# Mutations in a minibinder against an S1 motif domain-containing protein

The target is an S1 motif domain-containing protein from Micromonosporaceae.

Target sequence: MRGWATMSPDAWSLLDGRAERARRSWTETKSALPVGERVRARVLATIRFGVFVEIDGQPDALGLVEIATLPRGGELPAIGVYLDLVVVNHADHNRQVRLRPATEAVE

Starting binder sequence: MSELEKAKKKLEKLLDKYEKAADAGELDGYKLTEDEKEFLSYLKKMVKKAKSPKEVKNLLIMFRVTFGYNQ

Modelled complex:
């Protein structure tokens, strides 16, 4: 079975610091990043069920792209890669901005 | 009790508290996914196997980042 965490202890510690800032900034983050907002974000880390990202313009926020929303059959995005994403939910329980890859379809 | 044993017991209590809160529907209506349940189970196993306070601290960080539980 694939491991639950492929990150070093240092990477987890950096995410913990961001998680603390995400908690403190959560009200501002939700106001600045409404559902449907298109954002550019940089991959911070990959865990078994998702990809943690830093969101341009909201550096205190912690974003998560669920693995199921990523293109099937492709490699997971590398750390440091920028993604074009859309806000799909505000996860109040862990103060994470849930995101999916942006599409070109317009309503 | 050693520093290691104190750290392990503290984290074990926290994980158990979170699991009970989740089972009781006390996470503001949030329901854990199957992956989250598996990860929580994994963390509980790793706490029992931890051999240093640093390992326990790392497991605590993984829990906090993933689940956001501060109690």
């Amino acid at each position: 079975m694939r491991g639950w965490a492929t990150m070093s202890p240092d990477a987890w510690s950096l995410l913990d610091g961001r998680a603390e800032r995400a908690r403190r900034s959560w009200t501002e983050t939700k106001s600045a990043l409404p559902v449907g907002e298109r954002v550019r974000a940089r991959v911070l880390a990959t865990i078994r069920f998702g990809v943690f990202v830093e969101i341009d313009g909201q550096p205190d926020a912690l974003g998560l792209v669920e693995i199921a929303t990523l293109p099937r059959g492709g490699e997971l995005p590398a750390i440091g890669v920028y993604l074009d994403l859309v806000v799909v939910n505000h996860a109040d329980h862990n103060r994470q901005v849930r995101l999916r890859p942006a599409t070109e379809a317009v309503e | 009790m050693s520093e290691l044993e104190k750290a392990k017991k503290k984290l074990e209590k926290l994980l158990d508290k979170y699991e009970k809160a989740a089972d009781a529907g006390e996470l503001d209506g949030y329901k854990l996914t199957e992956d989250e349940k598996e990860f929580l189970s994994y963390l509980k196993k790793m706490v029992k196997k931890a051999k240093s306070p640093k390992e326990v601290k790392n497991l605590l960080i993984m829990f906090r980042v993933t689940f956001g539980y501060n109690q």

None of these binders has been made or assayed, so all structures and binding effects are computed predictions.

## V65K

With V65K swapped in, the starting design becomes a much weaker binder in the prediction. V65, in binder helix 3, sits against target W12, L15, D16 and F52 and makes a backbone hydrogen bond to target Q96. The mutant cannot be placed reliably on the target, plausibly because this largely nonpolar site disfavors a buried charge. The starting design remains the template, the best design so far.

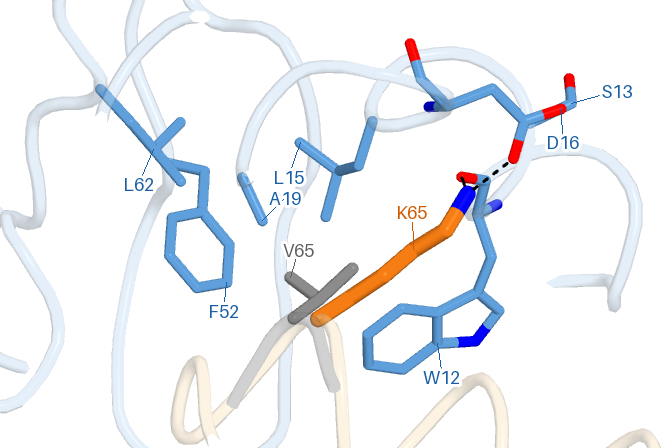
V65K near target W12, L15, D16 and F52, with the old side chain gray, the new one orange and target residues blue. In every panel, a dashed line is a polar contact in that particular model; only those that persist from model to model count as bonds in the text.

## I61K

Introduced into the template, I61K greatly improves predicted binding. The isoleucine, in helix 3, touches target W12 and D16. Lysine leaves W12, stays against D16 and hydrogen-bonds to target S13. Its amine probably suits these polar and acidic neighbors better than a hydrocarbon does. I61K is carried forward.

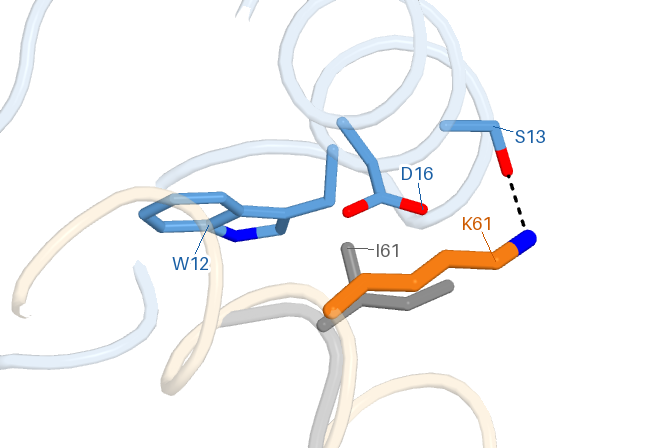
I61K beside target W12, S13 and D16.

## Y42T

Y42T appears to hurt modelled binding severely. The tyrosine, in helix 2, rests against target W4, whereas threonine makes no lasting contact and is presumably too short to reach. New contacts from binder D35 to target F49 and binder N58 to target W12 do not compensate. Y42 stays.

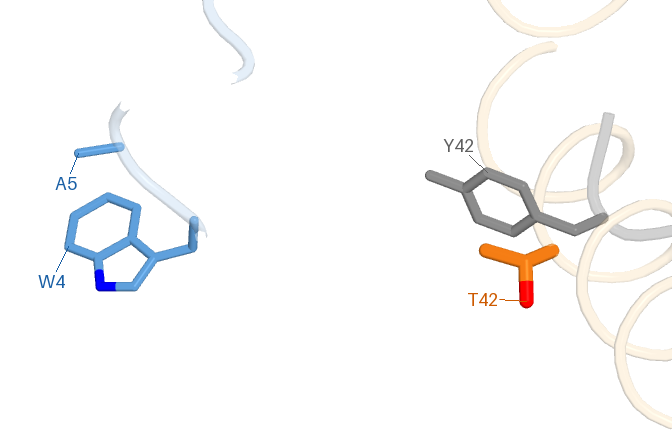
Y42T with target W4 and A5.

## T66V

The T66V mutant is predicted to be better able to bind the target. This helix 3 position keeps its contact with target F49 and its backbone hydrogen bond to target N94, and now also meets target W12. Binder D35 gains contact with F49 too. Exchanging a hydroxyl for a methyl likely suits the aromatic surroundings while adding little bulk. T66V joins the template.

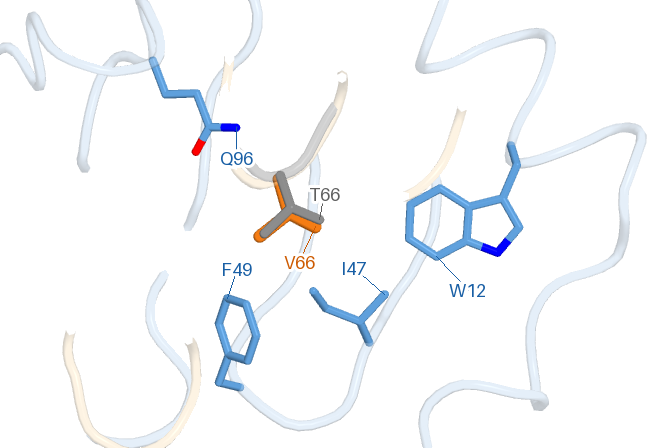
T66V among target W12, I47, F49 and Q96.

## Y30K

The computed effect of Y30K is to reduce binding. In this template, loop residue Y30 lies against target H93 and hydrogen-bonds to it. Lysine only grazes the histidine, suggesting that a flexible chain is a poor substitute for the ring. The mutation is dropped.

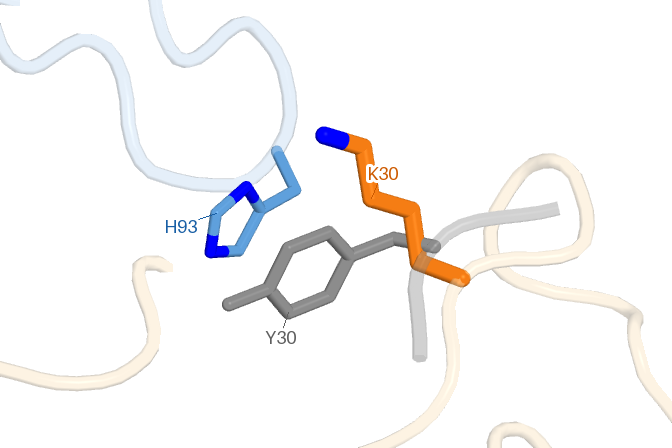
Y30K next to target H93.

## V66L

When V66L enters the template, predicted binding declines sharply. Leucine retains valine's contacts with target W12, F49 and N94 and also reaches target I47 and F52, so lost contacts do not explain the result. Its larger, differently branched side chain may fit the site poorly. V66 is kept.

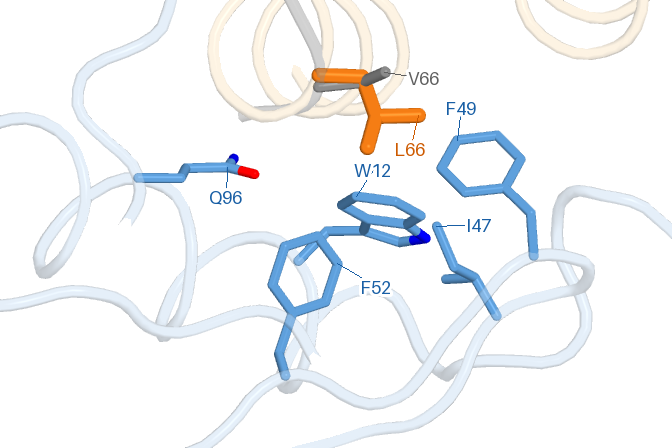
V66L among target W12, I47, F49, F52 and Q96.

## Y30L

Swapping in Y30L gives a binder that is expected to be weaker. Leucine still touches target H93 but loses the hydrogen bond to it. Nonpolar contact alone apparently does not replace what tyrosine offers, and the template is unchanged.

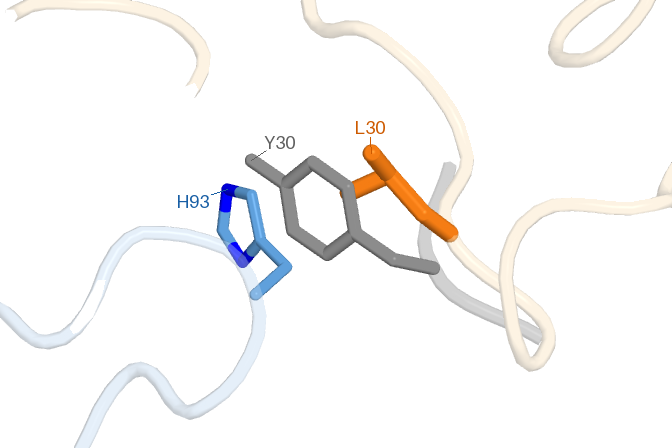
Y30L next to target H93.

## D35V

In this binder, D35V has essentially no effect on predicted binding. The aspartate, in helix 2, contacts target F49, and valine contacts both F49 and target W4. The added nonpolar contact brings no clear benefit, so D35 stays.

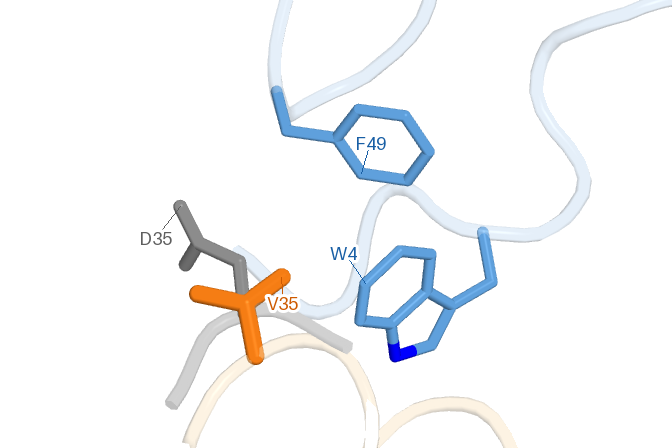
D35V with target W4 and F49.

## M62Q

M62Q seems to help binding in the model. Both side chains lie against target W12 from helix 3, and the new interactions arise elsewhere. Binder N58 hydrogen-bonds to the backbone of target P9, and binder Q71 makes a backbone hydrogen bond to target R95. Glutamine may let the binder settle differently, though its own contacts do not explain the gain. M62Q is carried forward.

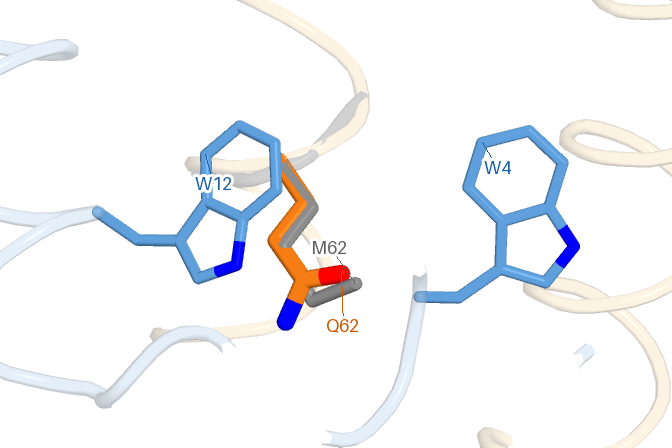
M62Q with target W4 and W12.

## Y30K in the template carrying M62Q

Y30K is predicted to leave the updated template less able to bind. Here tyrosine and lysine both touch target H93 without a hydrogen bond, so the contacts do not distinguish them. A flat ring may simply fit the histidine better. Y30 is retained.

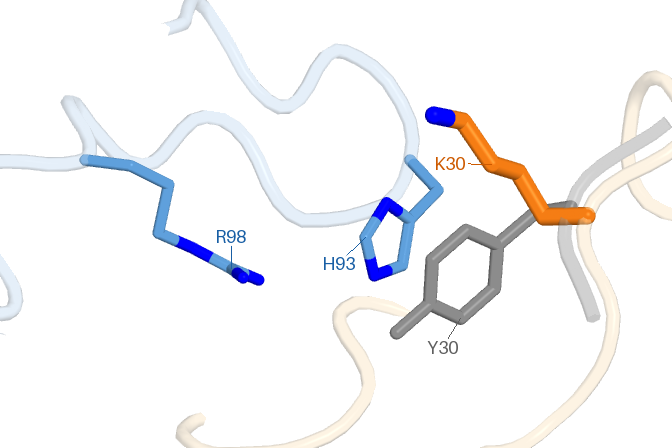
Y30K near target H93 and R98.

## Y30H

Y30H leaves computed binding about where it was. Histidine preserves the contact with target H93 and adds a hydrogen bond to it, while the bond between binder Q71 and target R95 disappears. Set against lysine and leucine, this result suggests that an aromatic ring is the useful feature. With no clear gain, the template keeps tyrosine.

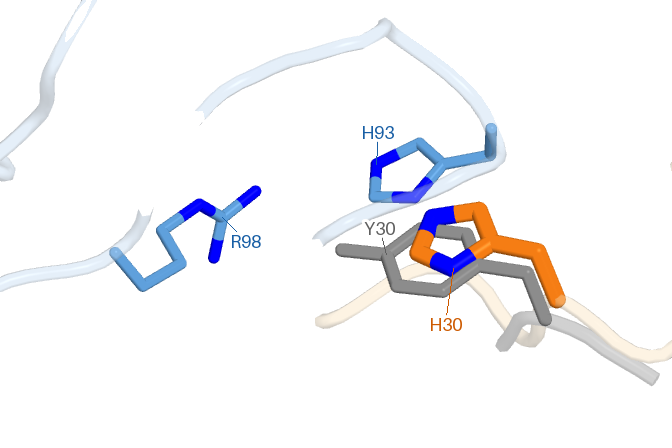
Y30H near target H93 and R98.

## F39Y

When F39Y is introduced, modelled binding declines. F39, in binder helix 2, touches target W4 and W12, whereas tyrosine touches target W4 and F49. Binder V66 loses its own contact with F49, and binder N58 and Q71 lose their hydrogen bonds to the target. The added hydroxyl probably disturbs this aromatic cluster. F39 stays.

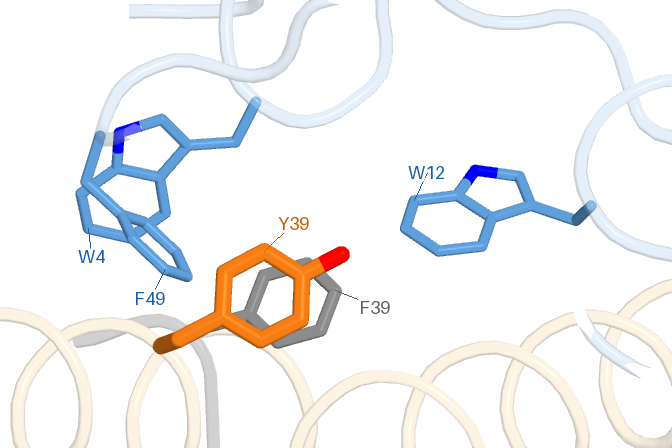
F39Y among target W4, W12 and F49.

## K61I

With the reversion K61I, the binder ends up far weaker in the prediction. Isoleucine regains target W12 and still touches target S13 and D16, but the hydrogen bond to S13 is gone, as are those from binder N58 and Q71. This supports a preference for lysine's polar tip here, and K61 is kept.

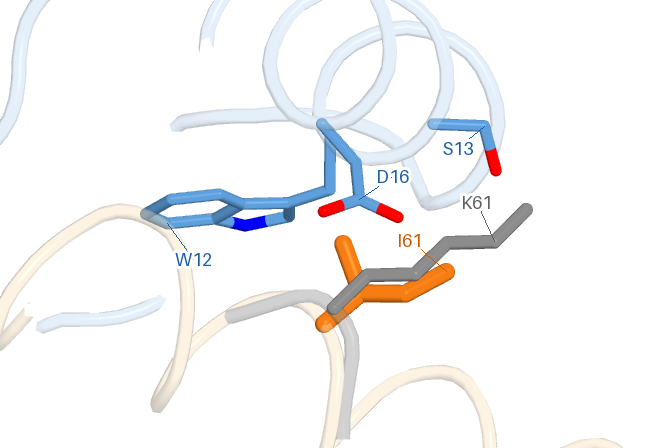
K61I beside target W12, S13 and D16.

## N58Y

Placed in the template, N58Y strongly impairs predicted binding. The asparagine, in helix 3, touches target P9 and hydrogen-bonds to its backbone. Tyrosine contacts target P9 and W12 but lacks that bond, and the link from binder Q71 to target R95 is also lost. A bulky ring seems a poor exchange for a compact hydrogen-bond donor. N58 remains.

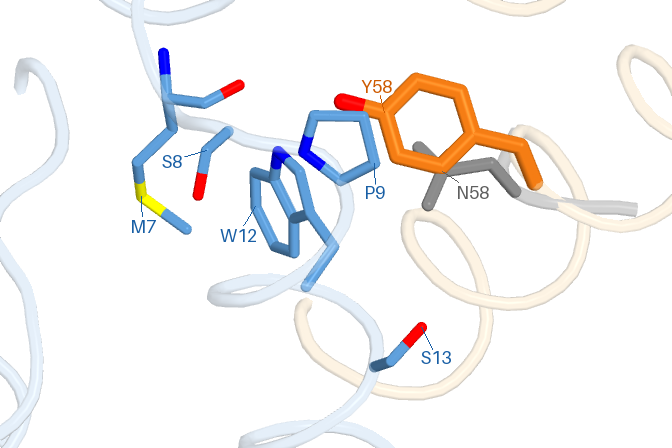
N58Y near target P9, W12 and S13.

## V65S

V65S appears very damaging to computed binding. Serine still meets target W12 and L15 and hydrogen-bonds to the backbone of target D16. However, it gives up target F52 and the backbone bond to target Q96, and binder Q71 loses its bond to target R95. Serine is probably too small and polar to fill the site, and it is not adopted.

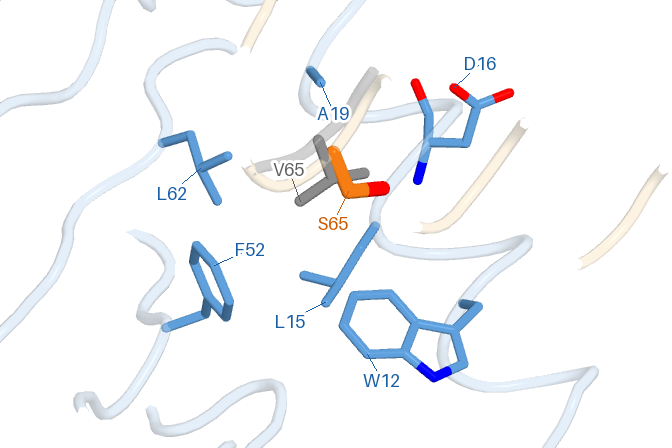
V65S among target W12, L15, D16 and F52.

## Y18F

The Y18F mutant is expected to bind about as well as the template. Neither side chain at this helix 1 position makes a sustained contact with the target. The bond from binder Q71 to target R95 is lost here too, which suggests that it matters little by itself. The template is unchanged.

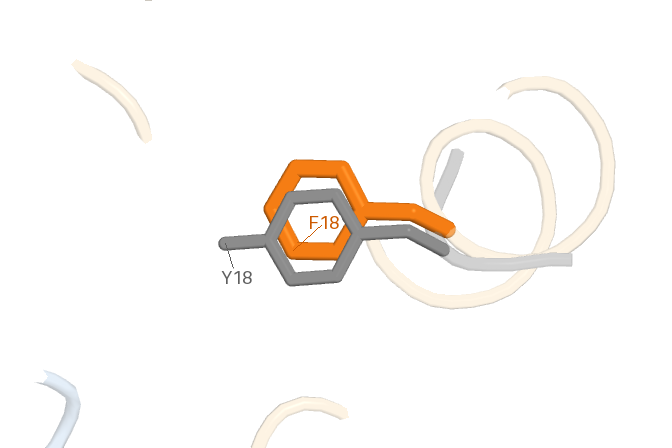
Y18F, with no target residue near enough to be drawn.

## V65F

The predicted effect of V65F is a large reduction in binding. Phenylalanine keeps target W12, L15 and F52 and reaches target R18 and L62, but loses target D16 and the backbone bond to target Q96. Binder K61 takes over the salt bridge to D16 from binder R64 and no longer rests against target S13. Binder V66 gains a backbone bond to Q96, while binder Q71 loses its bond to target R95. The rearrangement suggests that the ring is too large for the site. V65 stays.

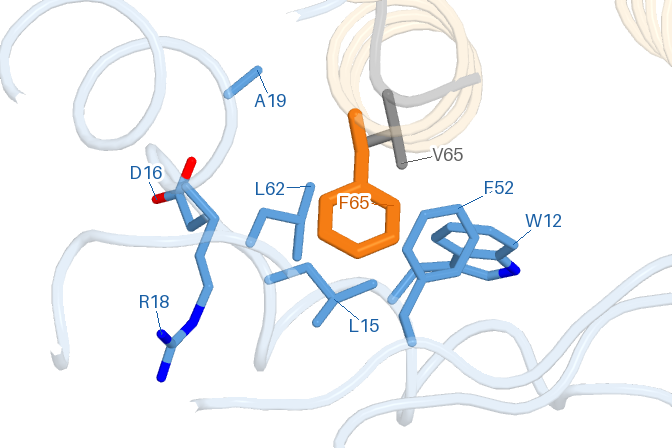
V65F among target W12, L15, D16, R18, F52 and L62.

## Y30S

On introduction of Y30S, modelled binding falls steeply. Serine still touches target H93, but binder V66 loses target F49 and binder Q71 loses its bond to target R95. A new salt bridge from binder D28 to R95 and a contact from binder N70 to target R23 do not compensate. Serine probably offers H93 too little surface, and Y30 is kept.

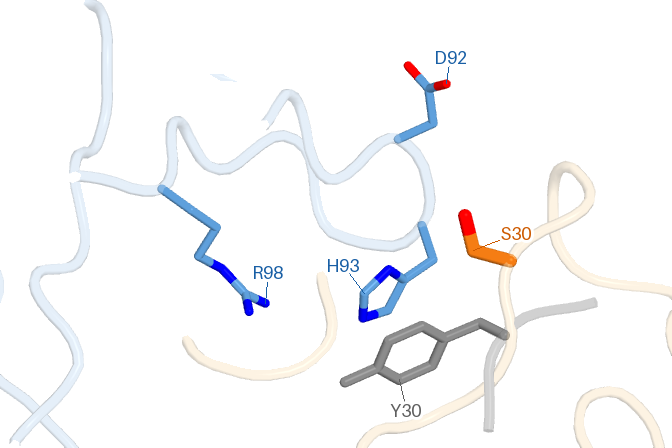
Y30S near target D92, H93 and R98.

## I61K+M62Q+T66V

The best design overall carries I61K+M62Q+T66V. It is predicted to bind far better than the starting design, and its interface is modelled with confidence.

Final sequence: MSELEKAKKKLEKLLDKYEKAADAGELDGYKLTEDEKEFLSYLKKMVKKAKSPKEVKNLLKQFRVVFGYNQ

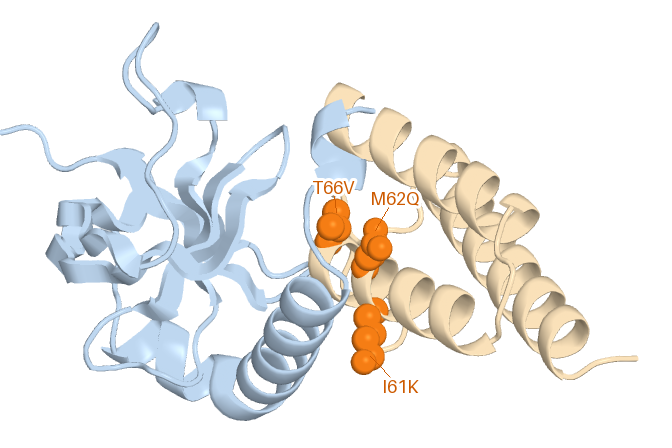
The final complex, with the target pale blue, the binder pale orange and the side chains of I61K+M62Q+T66V as orange spheres.

## What the target wants from a binder

The predictions favor closely fitting nonpolar side chains against target W12, L15, F49 and F52. Valine is the best residue tried at binder positions 65 and 66, while binder F39 and Y42 supply aromatic contact with target W4.

Around this core, they favor polar binder residues: K61 beside target S13 and D16, N58 at the backbone of target P9, and Q62 against target W12. Binder position 30 does best with a ring, tyrosine or histidine, against target H93. The final model also has salt bridges from binder R64 to target D16 and from binder D35 and E38 to target R48, although D35 tolerates valine and the other two are not varied.

The predictions argue against lysine, serine or phenylalanine at binder position 65, leucine at 66, isoleucine at 61, tyrosine at 39 or 58, and removal of the ring at 30 or 42. Larger side chains that touch more of this target can still lower predicted binding, so size and polarity need to match each site.